The target is a tetratricopeptide repeat protein from Tenacibaculum piscium.

Target sequence: MRNKTDSICNKVQIKSFCKVLEFYKLKQYDSCYVYSNKALLDVRTTNQKDIIYYLQSISPTEKSLFKKALFSLDKISDTGRFASLKNLRLGYIYLNQQKYDQSILSLEKCLSSKDIMKDIEQKSVIYHNLAGCYSSKKDFKQAAFYYDKQLSLVQKNDTNSLIKLKQGIAYMYYDQFLDKQAIPLFKESYSLAQLHTDIDLKESTAFSMA

Starting antibody Fv, with heavy chain (HC) and light chain (LC) each numbered sequentially: VH: QVQLQQSDAELVKPGASVKISCKASGYTFISFFMHWVKQKPEQGLEWIGYINRVNGDTKYNEKFKGKATLTADKSSSTAYMQLNSLTSEDSAVYFCKMLAPDYWGQGTTLTVSS VL: DIVMTQSQKFMSTSLGNRVSVTCKASQNVLDFLAWFQQKPGQSPKTLIYSATIRASGVPDRFTGSGSGTDFTLTINNVQSEDLAEYFCQQDTIFSMTFGGGTKLEIK

Modelled complex:
């Protein structure tokens, strides 16, 4: 989406709409949120409205202001070009709200999207989050299935994804009281994080070992 | 990389039972699921079922319920399939298979002959 | 059960040609599809998984395409060692099912 903002703006040619896309390009998501209300007064098509509502939802999502994010996302058409992106963000939000059934429904709709499923990294994230939802619901058969699907996608040199995958599987074992299986995976995640310079990942793996 | 090593070919009499093994080696972070597949030249490939090697959960193709029993030994990374009440229809090559990574065992030929 | 159909049981081609093996699922299997090769007297070898991802060690001349219900394995620049039978396989959490196979002969 980000590399398409200039093209979209040139086709639409509405000043307030293009201003929101400019803020998005500059990663000024609070400004996207504020200016989206002006753009909604000026845009004319459902597709244009859907773009603005999607961009409006970014800042509240990052700040965990999920009621505000959901308000914008709810306005996006379920059958338009942005339905899959809506469902991807809904899946994330519902997961963080511990609304696992709603998260699963949203994420499963993403599996039918050609655009999303072309991106191996996005596909891996969807499988990871589905597995997390099912694990949290104690549906360990489905959780294991989706972790297995994610495992088939993760490259050996993708340290960040491998750390997250090992953590997710380790928590799934921990929730089943399979400590003998969980502990090595927590340790492996921590060891990988030490070789990787991402401090957030190191802190996450260290906390998991407690 | 990963290797799936199956037990040797079996020649058995009708009515007997057989236990076929499949040992995974060469990688420690591999698929939870071990699948079992039957192949006869004229009947193609048939999925028998799977076992989750970590927690023992199984799922069977309805055709093989009562015929096949899937088990696993966590400590040896070995999955087992027991076939009961053998008849000539059970004569086939049996494969174990995993999906992450996607590999096939070498196959175990079972011959049921009076 | 999800029925996997390979409509062509036999195919014949010449070295260097391009051949396409097709597979149709009776219902949407997303991209949960694999292609594997089996030579006479040998175990199967996976070529493609997740519909389009080439397995390790598989030559670039093998490509997978499609999603949902219609899938294609394309073999470019066919070599003599490609004499084999080719199968599609779906794997949802509900079941695993296989196509009937397509035997490729090299003239």
């Amino acid at each position: 989406m980000r590399n398409k903002t200039d093209s979209i703006c040139n086709k639409v040619q509405i000043k307030s709409f293009c201003k929101v896309l400019e803020f998005y390009k500059l990663k000024q998501y609070d400004s996207c949120y504020v200016y989206s209300n002006k753009a909604l007064l000026d845009v004319r098509t459902t597709n244009q409205k859907d773009i603005i509502y999607y961009l409006q939802s970014i800042s509240p999502t990052e700040k965990s202001l999920f009621k505000k994010a959901l308000f914008s996302l709810d306005k996006i058409s379920d059958t338009g070009r942005f339905a899959s992106l809506k469902n991807l963000r809904l899946g994330y939000i519902y997961l963080n709200q511990q609304k696992y059934d709603q998260s699963i429904l949203s994420l499963e709709k993403c599996l039918s999207s050609k655009d999303i499923m072309k991106d191996i990294e996005q596909k891996s994230v969807i499988y990871h989050n589905l597995a997390g939802c099912y694990s949290s619901k104690k549906d360990f058969k489905q959780a294991a299935f989706y972790y297995d699907k994610q495992l088939s996608l993760v490259q050996k040199n993708d340290t960040n994804s491998l750390i997250k995958l090992k953590q997710g599987i380790a928590y799934m074992y921990y929730d089943q009281f399979l400590d003998k299986q969980a502990i090595p995976l927590f340790k492996e995640s921590y060891s990988l994080a030490q070789l990787h310079t991402d401090i957030d990942l190191k802190e996450s793996t260290a906390f998991s070992m407690a | 990389q990963v290797q799936l090593q199956q037990s040797d070919a079996e020649l058995v009499k009708p009515g007997a039972s057989v236990k076929i093994s499949c040992k995974a080696s060469g990688y420690t972070f591999i698929s939870f699921f071990m699948h079992w597949v039957k192949q006869k030249p004229e009947q193609g490939l048939e999925w028998i079922g799977y076992i989750n090697r970590v927690n023992g959960d199984t799922k069977y193709n309805e055709k093989f319920k009562g015929k096949a029993t899937l088990t696993a030994d966590k400590s040896s990374s070995t999955a087992y399939m027991q076939l009961n009440s053998l008849t000539s229809e059970d004569s086939a090559v049996y494969f174990c298979k995993m999906l992450a990574p996607d590999y096939w065992g070498q196959g175990t030929t079972l011959t049921v002959s009076s | 059960d999800i029925v996997m159909t390979q409509s062509q049981k036999f195919m014949s081609t010449s070295l260097g040609n391009r051949v396409s093996v097709t597979c149709k699922a009776s219902q949407n299997v997303l991209d949960f599809l694999a292609w594997f090769q089996q030579k006479p007297g040998q175990s199967p070898k996976t070529l493609i998984y997740s519909a389009t991802i080439r397995a390790s060690g598989v030559p670039d001349r093998f490509t997978g395409s499609g999603s949902g219900t219609d899938f294609t394995l394309t073999i470019n620049n066919v070599q003599s060692e490609d004499l084999a039978e080719y199968f599609c396989q779906q794997d949802t959490i509900f079941s695993m099912t296989f196509g009937g196979g397509t035997k490729l002969e090299i003239k």

Every structure here is computed, and every effect on binding is judged from those predictions rather than measured.

## Mutant 1

We begin with HC p.Ser31Thr and LC p.Tyr49Phe. HC Ser31 hydrogen-bonds to the target's Asp148, while LC Tyr49 lies against target Ser152 and hydrogen-bonds to its backbone.

Computed binding hardly moves, so the starting design remains the current lead. The threonine only grazes Asp148 and Leu151, and the phenylalanine still rests on Ser152. Both hydrogen bonds are gone, which suggests neither is essential here.

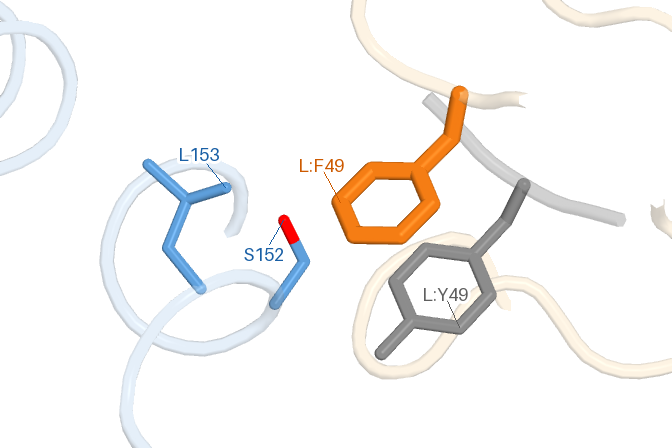
LC p.Tyr49Phe beside target Ser152 and Leu153, with the old side chain gray, the new one orange and target residues blue. Each close-up shows one of several predicted models, with close polar atoms joined by dashes; only those that persist from model to model count as bonds in the text.

## Mutant 2

Next comes HC p.Phe32Trp. This CDR-H1 phenylalanine nestles among target Ala144, Tyr147, Asp148, Ile169, Met172 and Tyr173, and its backbone hydrogen-bonds to Asp148.

The modelled interface deteriorates sharply, and the antibody can no longer be placed with confidence. This largely hydrophobic pocket probably has no room for tryptophan's double ring.

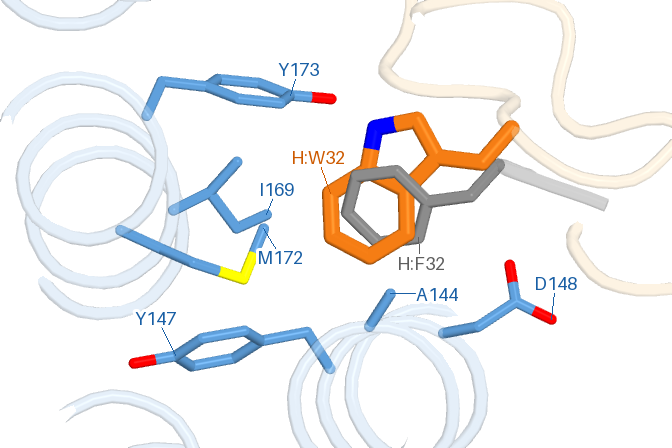
HC p.Phe32Trp among target Ala144, Tyr147, Asp148, Ile169, Met172 and Tyr173.

## Mutant 3

Now we pair LC p.Phe32Val with LC p.Ile53Met. The phenylalanine, in CDR-L1, contacts the target's Tyr127, Phe145 and Lys149. The isoleucine, in CDR-L2, just brushes target Ile120 and Leu153.

This mutant comes out far behind in the prediction, with no reliable binding geometry. Valine may be too short to replace the ring, but we cannot separate the two mutations.

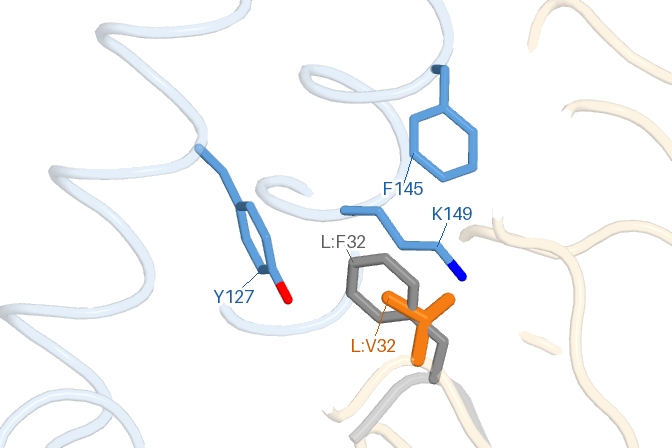
LC p.Phe32Val with target Tyr127, Phe145 and Lys149.

## Mutant 4

Consider LC p.Asp31Thr. The aspartate forms a salt bridge with target Lys123 and a hydrogen bond with target Tyr127.

Computed binding goes down steeply, and the model finds no convincing arrangement. Threonine can hydrogen-bond but carries no charge, so the lost salt bridge is the likely cause.

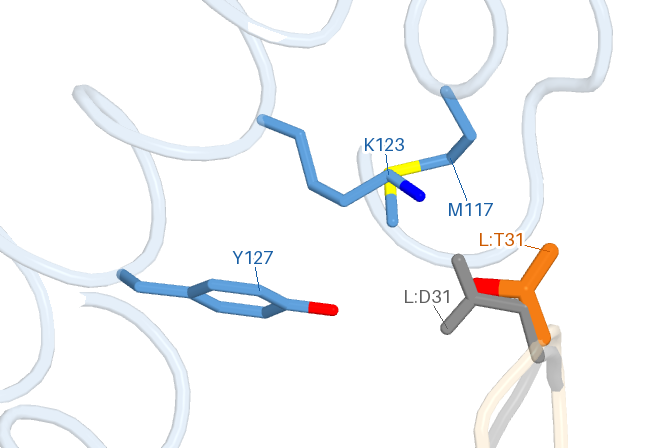
LC p.Asp31Thr laid onto the earlier pose, near target Met117, Lys123 and Tyr127.

## Mutant 5

In CDR-H2 we have HC p.Tyr50Asn. The tyrosine makes only glancing contact with the target's Lys141.

The prediction is essentially unchanged, and the current lead stays. Asparagine has no consistent contact with the target, so this position seems to contribute little.

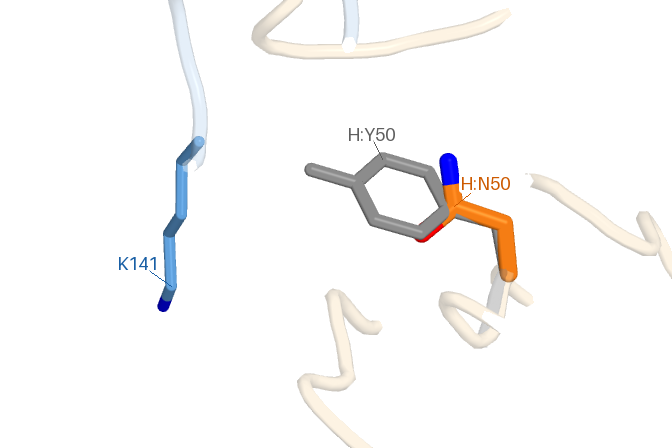
HC p.Tyr50Asn near target Lys141.

## Mutant 6

Back in CDR-H1, take HC p.Phe33Ile. The ring lies against target Ala144, Phe145 and Asp148.

The mutation is predicted to impair binding severely, leaving the complex uncertain. Hydrophobicity alone appears insufficient: branched isoleucine probably cannot cover this stretch of helix as a flat ring does.

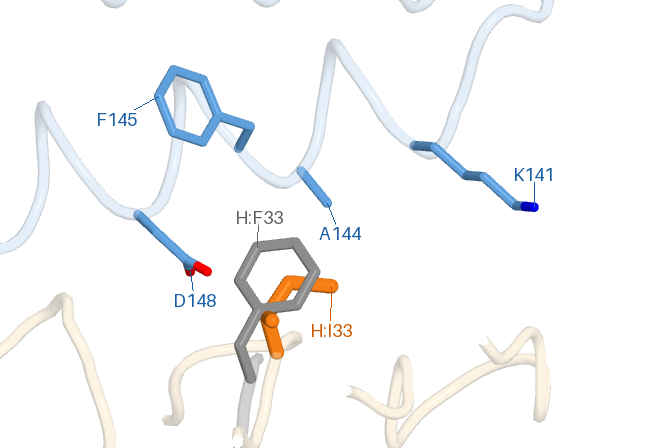
HC p.Phe33Ile with target Lys141, Ala144, Phe145 and Asp148.

## Mutant 7

With HC p.Ser31Glu, we return to the serine that hydrogen-bonds to target Asp148.

Here the modelled interface deteriorates badly, and no dependable placement emerges. Threonine gave up that hydrogen bond at little apparent cost, so the likelier problem is a longer, negatively charged side chain beside the target's aspartate.

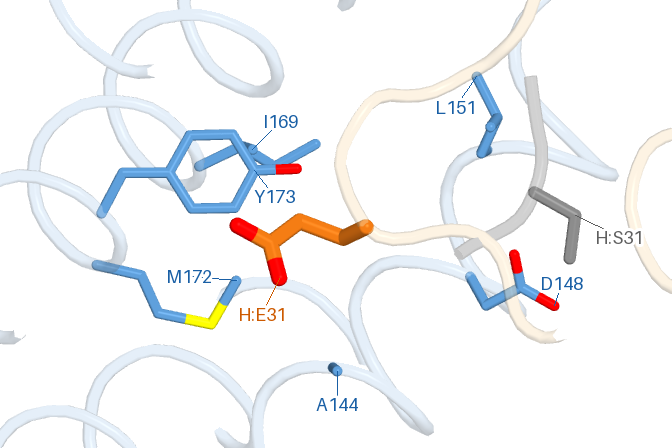
HC p.Ser31Glu laid onto the earlier pose, with target residues including Asp148, Leu151 and Ile169.

## Mutant 8

LC p.Asp31Arg reverses the charge of the residue that pairs with the target's Lys123 and Tyr127.

It finishes far behind in the prediction, without a trustworthy complex. Arginine would bring positive charge close to target Lys114, Lys118 and Lys123. Together with the threonine result, this suggests the site needs an acid.

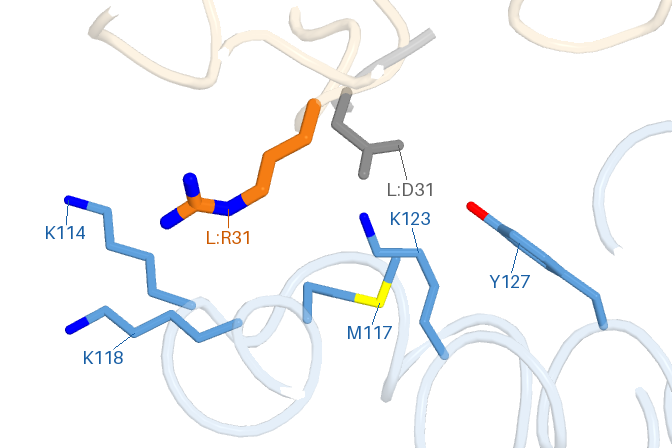
LC p.Asp31Arg laid onto the earlier pose, near target Lys114, Met117, Lys118, Lys123 and Tyr127.

## Mutant 9

This mutant combines HC p.Ser31Gly and LC p.Ser50Arg. The HC serine hydrogen-bonds to target Asp148, and the LC serine, in CDR-L2, lightly touches target Lys123, Ser152 and Leu153.

Computed binding goes down a long way, and the antibody's position becomes unclear. Glycine could loosen CDR-H1, or arginine could crowd and repel Lys123. Either or both may be responsible.

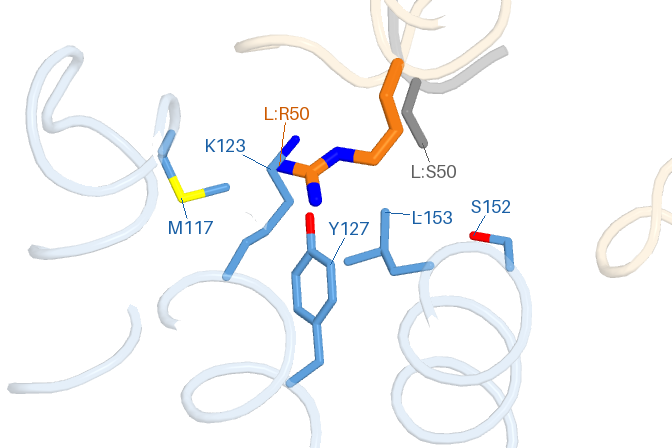
LC p.Ser50Arg laid onto the earlier pose, near target Met117, Lys123, Tyr127, Ser152 and Leu153.

## Mutant 10

Now take LC p.Phe32His, at the ring that contacts target Tyr127, Phe145 and Lys149.

The modelled interface improves greatly, and this becomes the current lead. Histidine lies against the target's Phe145, Tyr146 and Lys149, and hydrogen-bonds to Tyr146 and Lys149. A compact ring with polar nitrogens plausibly suits this mix of aromatic and polar neighbours.

Other contacts rearrange too. LC Leu30 reaches target Glu108 and LC Asp31 reaches target Leu111, while HC Asn55 loses its hydrogen bond to target Gln176.

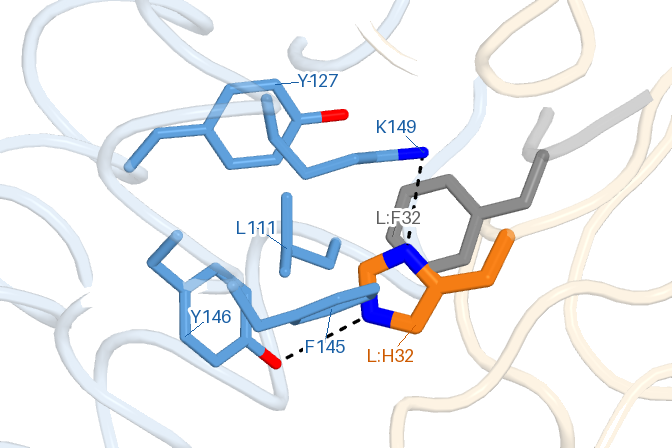
LC p.Phe32His with target Leu111, Tyr127, Phe145, Tyr146 and Lys149.

## Mutant 11

Keeping that histidine, we add HC p.Ile30Leu and HC p.Pro101Gly. The CDR-H1 isoleucine only skims target Leu151, and the CDR-H3 proline has no persistent target contact.

Computed binding goes up, and both mutations join the current lead. Leucine settles among the target's Leu151, Leu165, Lys166, Ile169 and Leu185, and the glycine backbone hydrogen-bonds to target Ser152. HC Leu99 also gains contact with target Phe145 and Asp148, although LC His32 loses its hydrogen bond to target Lys149.

Leucine's shape may fit the hydrophobic patch better, and replacing proline frees the backbone. We cannot tell how much each contributes.

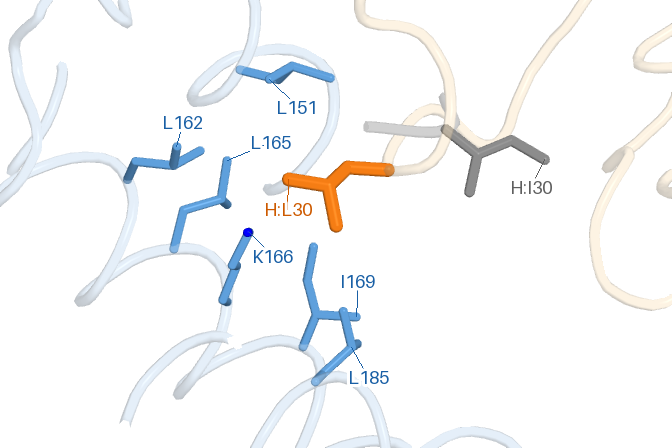
HC p.Ile30Leu with target Leu151, Leu162, Leu165, Lys166, Ile169 and Leu185.

## Mutant 12

Next is LC p.His32Tyr. In the current lead, the histidine touches target Phe145 and Tyr146 and hydrogen-bonds to the latter.

Tyrosine is predicted to impair binding greatly. Yet it keeps those interactions and adds target Leu111, while neighbouring LC Asp31 stops packing against target Tyr127. The contacts explain little of so large a drop, though the longer side chain may disturb the loop.

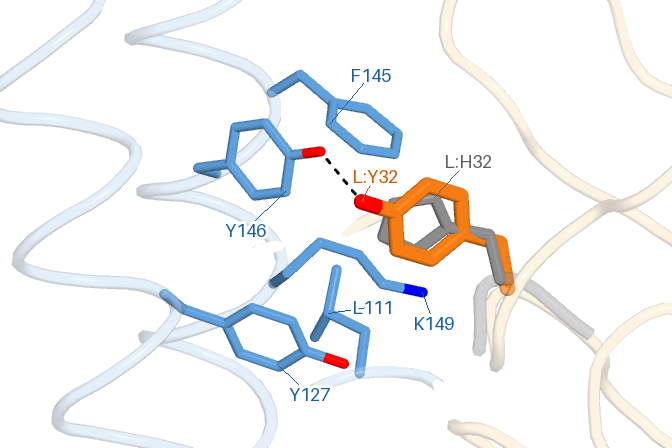
LC p.His32Tyr with target Leu111, Tyr127, Phe145, Tyr146 and Lys149.

## Mutant 13

In the same loop we try LC p.Leu30Phe. The leucine rests on the target's Glu108, Leu111 and Ser112.

Computed binding holds about level, so the current lead keeps leucine. Phenylalanine retains Glu108 and Leu111 but not Ser112. The site seems to accept either hydrophobic shape.

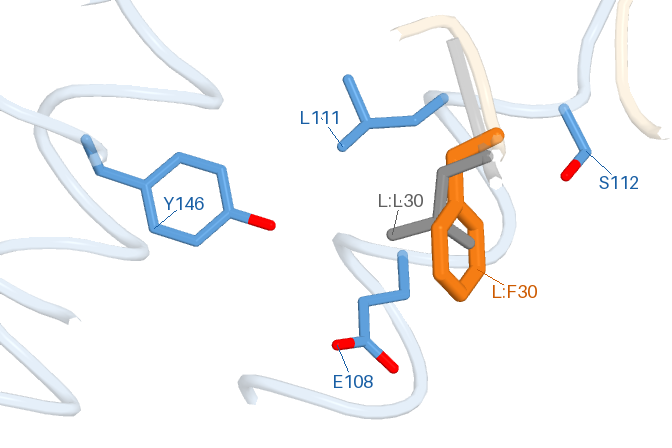
LC p.Leu30Phe with target Glu108, Leu111, Ser112 and Tyr146.

## Mutant 14

LC p.Tyr49Arg changes a framework residue. The tyrosine now lies against target Ser152 and Leu153, and hydrogen-bonds to the Ser152 backbone.

This mutant comes out behind in the prediction. Arginine keeps the interactions with Ser152 but loses Leu153. Elsewhere, HC Gly101 loses its bond to target Ser152, and HC Leu30 slips off target Leu165. Since phenylalanine was tolerated earlier, the ring probably matters more than the hydrogen bond.

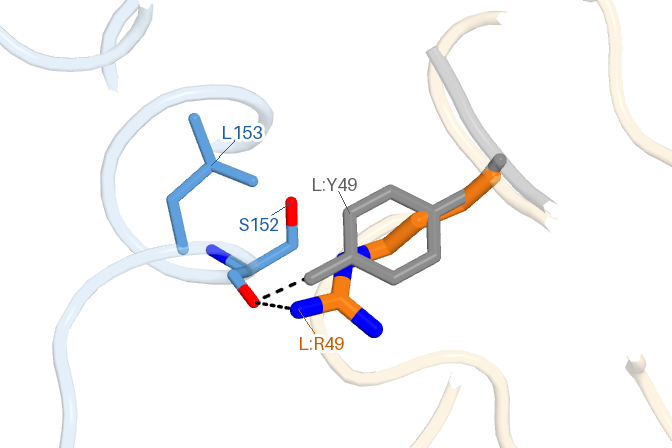
LC p.Tyr49Arg beside target Ser152 and Leu153.

## Mutant 15

Now consider HC p.Phe32Met. Here the phenylalanine contacts target Ala144, Asp148, Ile169, Met172 and Tyr173, with a backbone hydrogen bond to Asp148.

The two designs are about even in the prediction, and the current lead is unchanged. Methionine keeps all of these except Ile169. A flexible hydrophobic chain can apparently adapt to the pocket where bulky tryptophan could not.

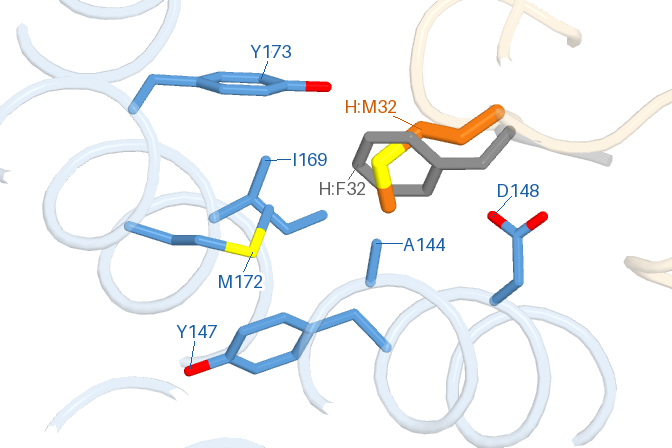
HC p.Phe32Met among target Ala144, Tyr147, Asp148, Ile169, Met172 and Tyr173.

## Mutant 16

We turn to LC p.Ser50Tyr. In the current lead, the serine sits against target Lys123, bonds to it through its own backbone, and hydrogen-bonds to target Tyr127.

The modelled interface deteriorates markedly. Tyrosine touches the target's Lys123, Tyr127, Lys149 and Leu153 and hydrogen-bonds to the Lys149 backbone, but the antibody shifts. LC Leu30 loses target Glu108, and LC Asp31 loses target Leu111. The large ring probably displaces the light chain, which also fits the result for the arginine-containing pair.

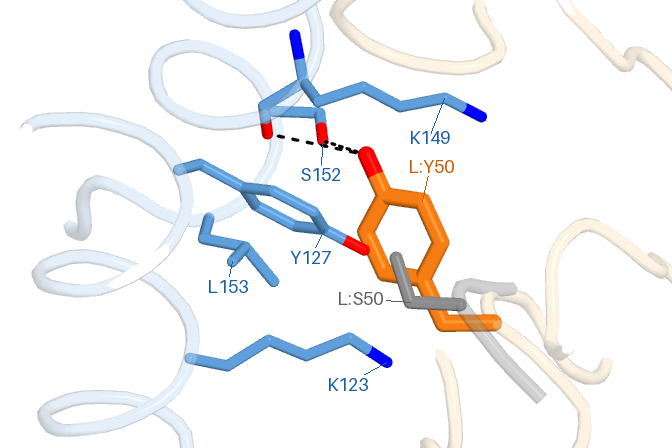
LC p.Ser50Tyr with target Lys123, Tyr127, Lys149, Ser152 and Leu153.

## What this target wants

The best design overall is mutant 11, carrying LC p.Phe32His, HC p.Ile30Leu and HC p.Pro101Gly. It comes out far ahead of the start in the prediction, with a confidently modelled interface.

Final sequence: VH: QVQLQQSDAELVKPGASVKISCKASGYTFLSFFMHWVKQKPEQGLEWIGYINRVNGDTKYNEKFKGKATLTADKSSSTAYMQLNSLTSEDSAVYFCKMLAGDYWGQGTTLTVSS VL: DIVMTQSQKFMSTSLGNRVSVTCKASQNVLDHLAWFQQKPGQSPKTLIYSATIRASGVPDRFTGSGSGTDFTLTINNVQSEDLAEYFCQQDTIFSMTFGGGTKLEIK

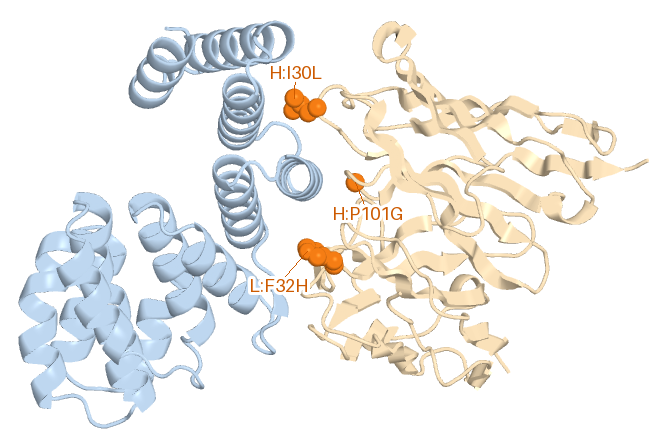
The whole final complex, with the target pale blue, the antibody pale orange and side chains that differ from the start as orange spheres.

On the heavy chain, the predictions favor hydrophobic CDR-H1 side chains against the target's helices. That means phenylalanine or methionine at HC 32, by target Met172 and Tyr173, and phenylalanine at HC 33, by target Phe145. They also favor, as a pair, HC Leu30 in the patch around target Leu165 and HC Gly101 beside target Ser152.

On the light chain, they favor aspartate at LC 31 facing target Lys123, and histidine at LC 32 against target Phe145 and Tyr146. LC 49 seems to prefer an aromatic ring and LC 50 a small residue, while LC 30 takes leucine or phenylalanine. The modelled salt bridge from LC Asp91 to target Lys149 persists from start to finish, though no mutant tests it.

The predictions argue against an acid at HC 31 near target Asp148, against removing or reversing the charge at LC 31, and against isoleucine at HC 33 or arginine at LC 49. They also disfavor extra bulk at HC 32, LC 32 and LC 50, where a close fit appears to count for more than added contacts.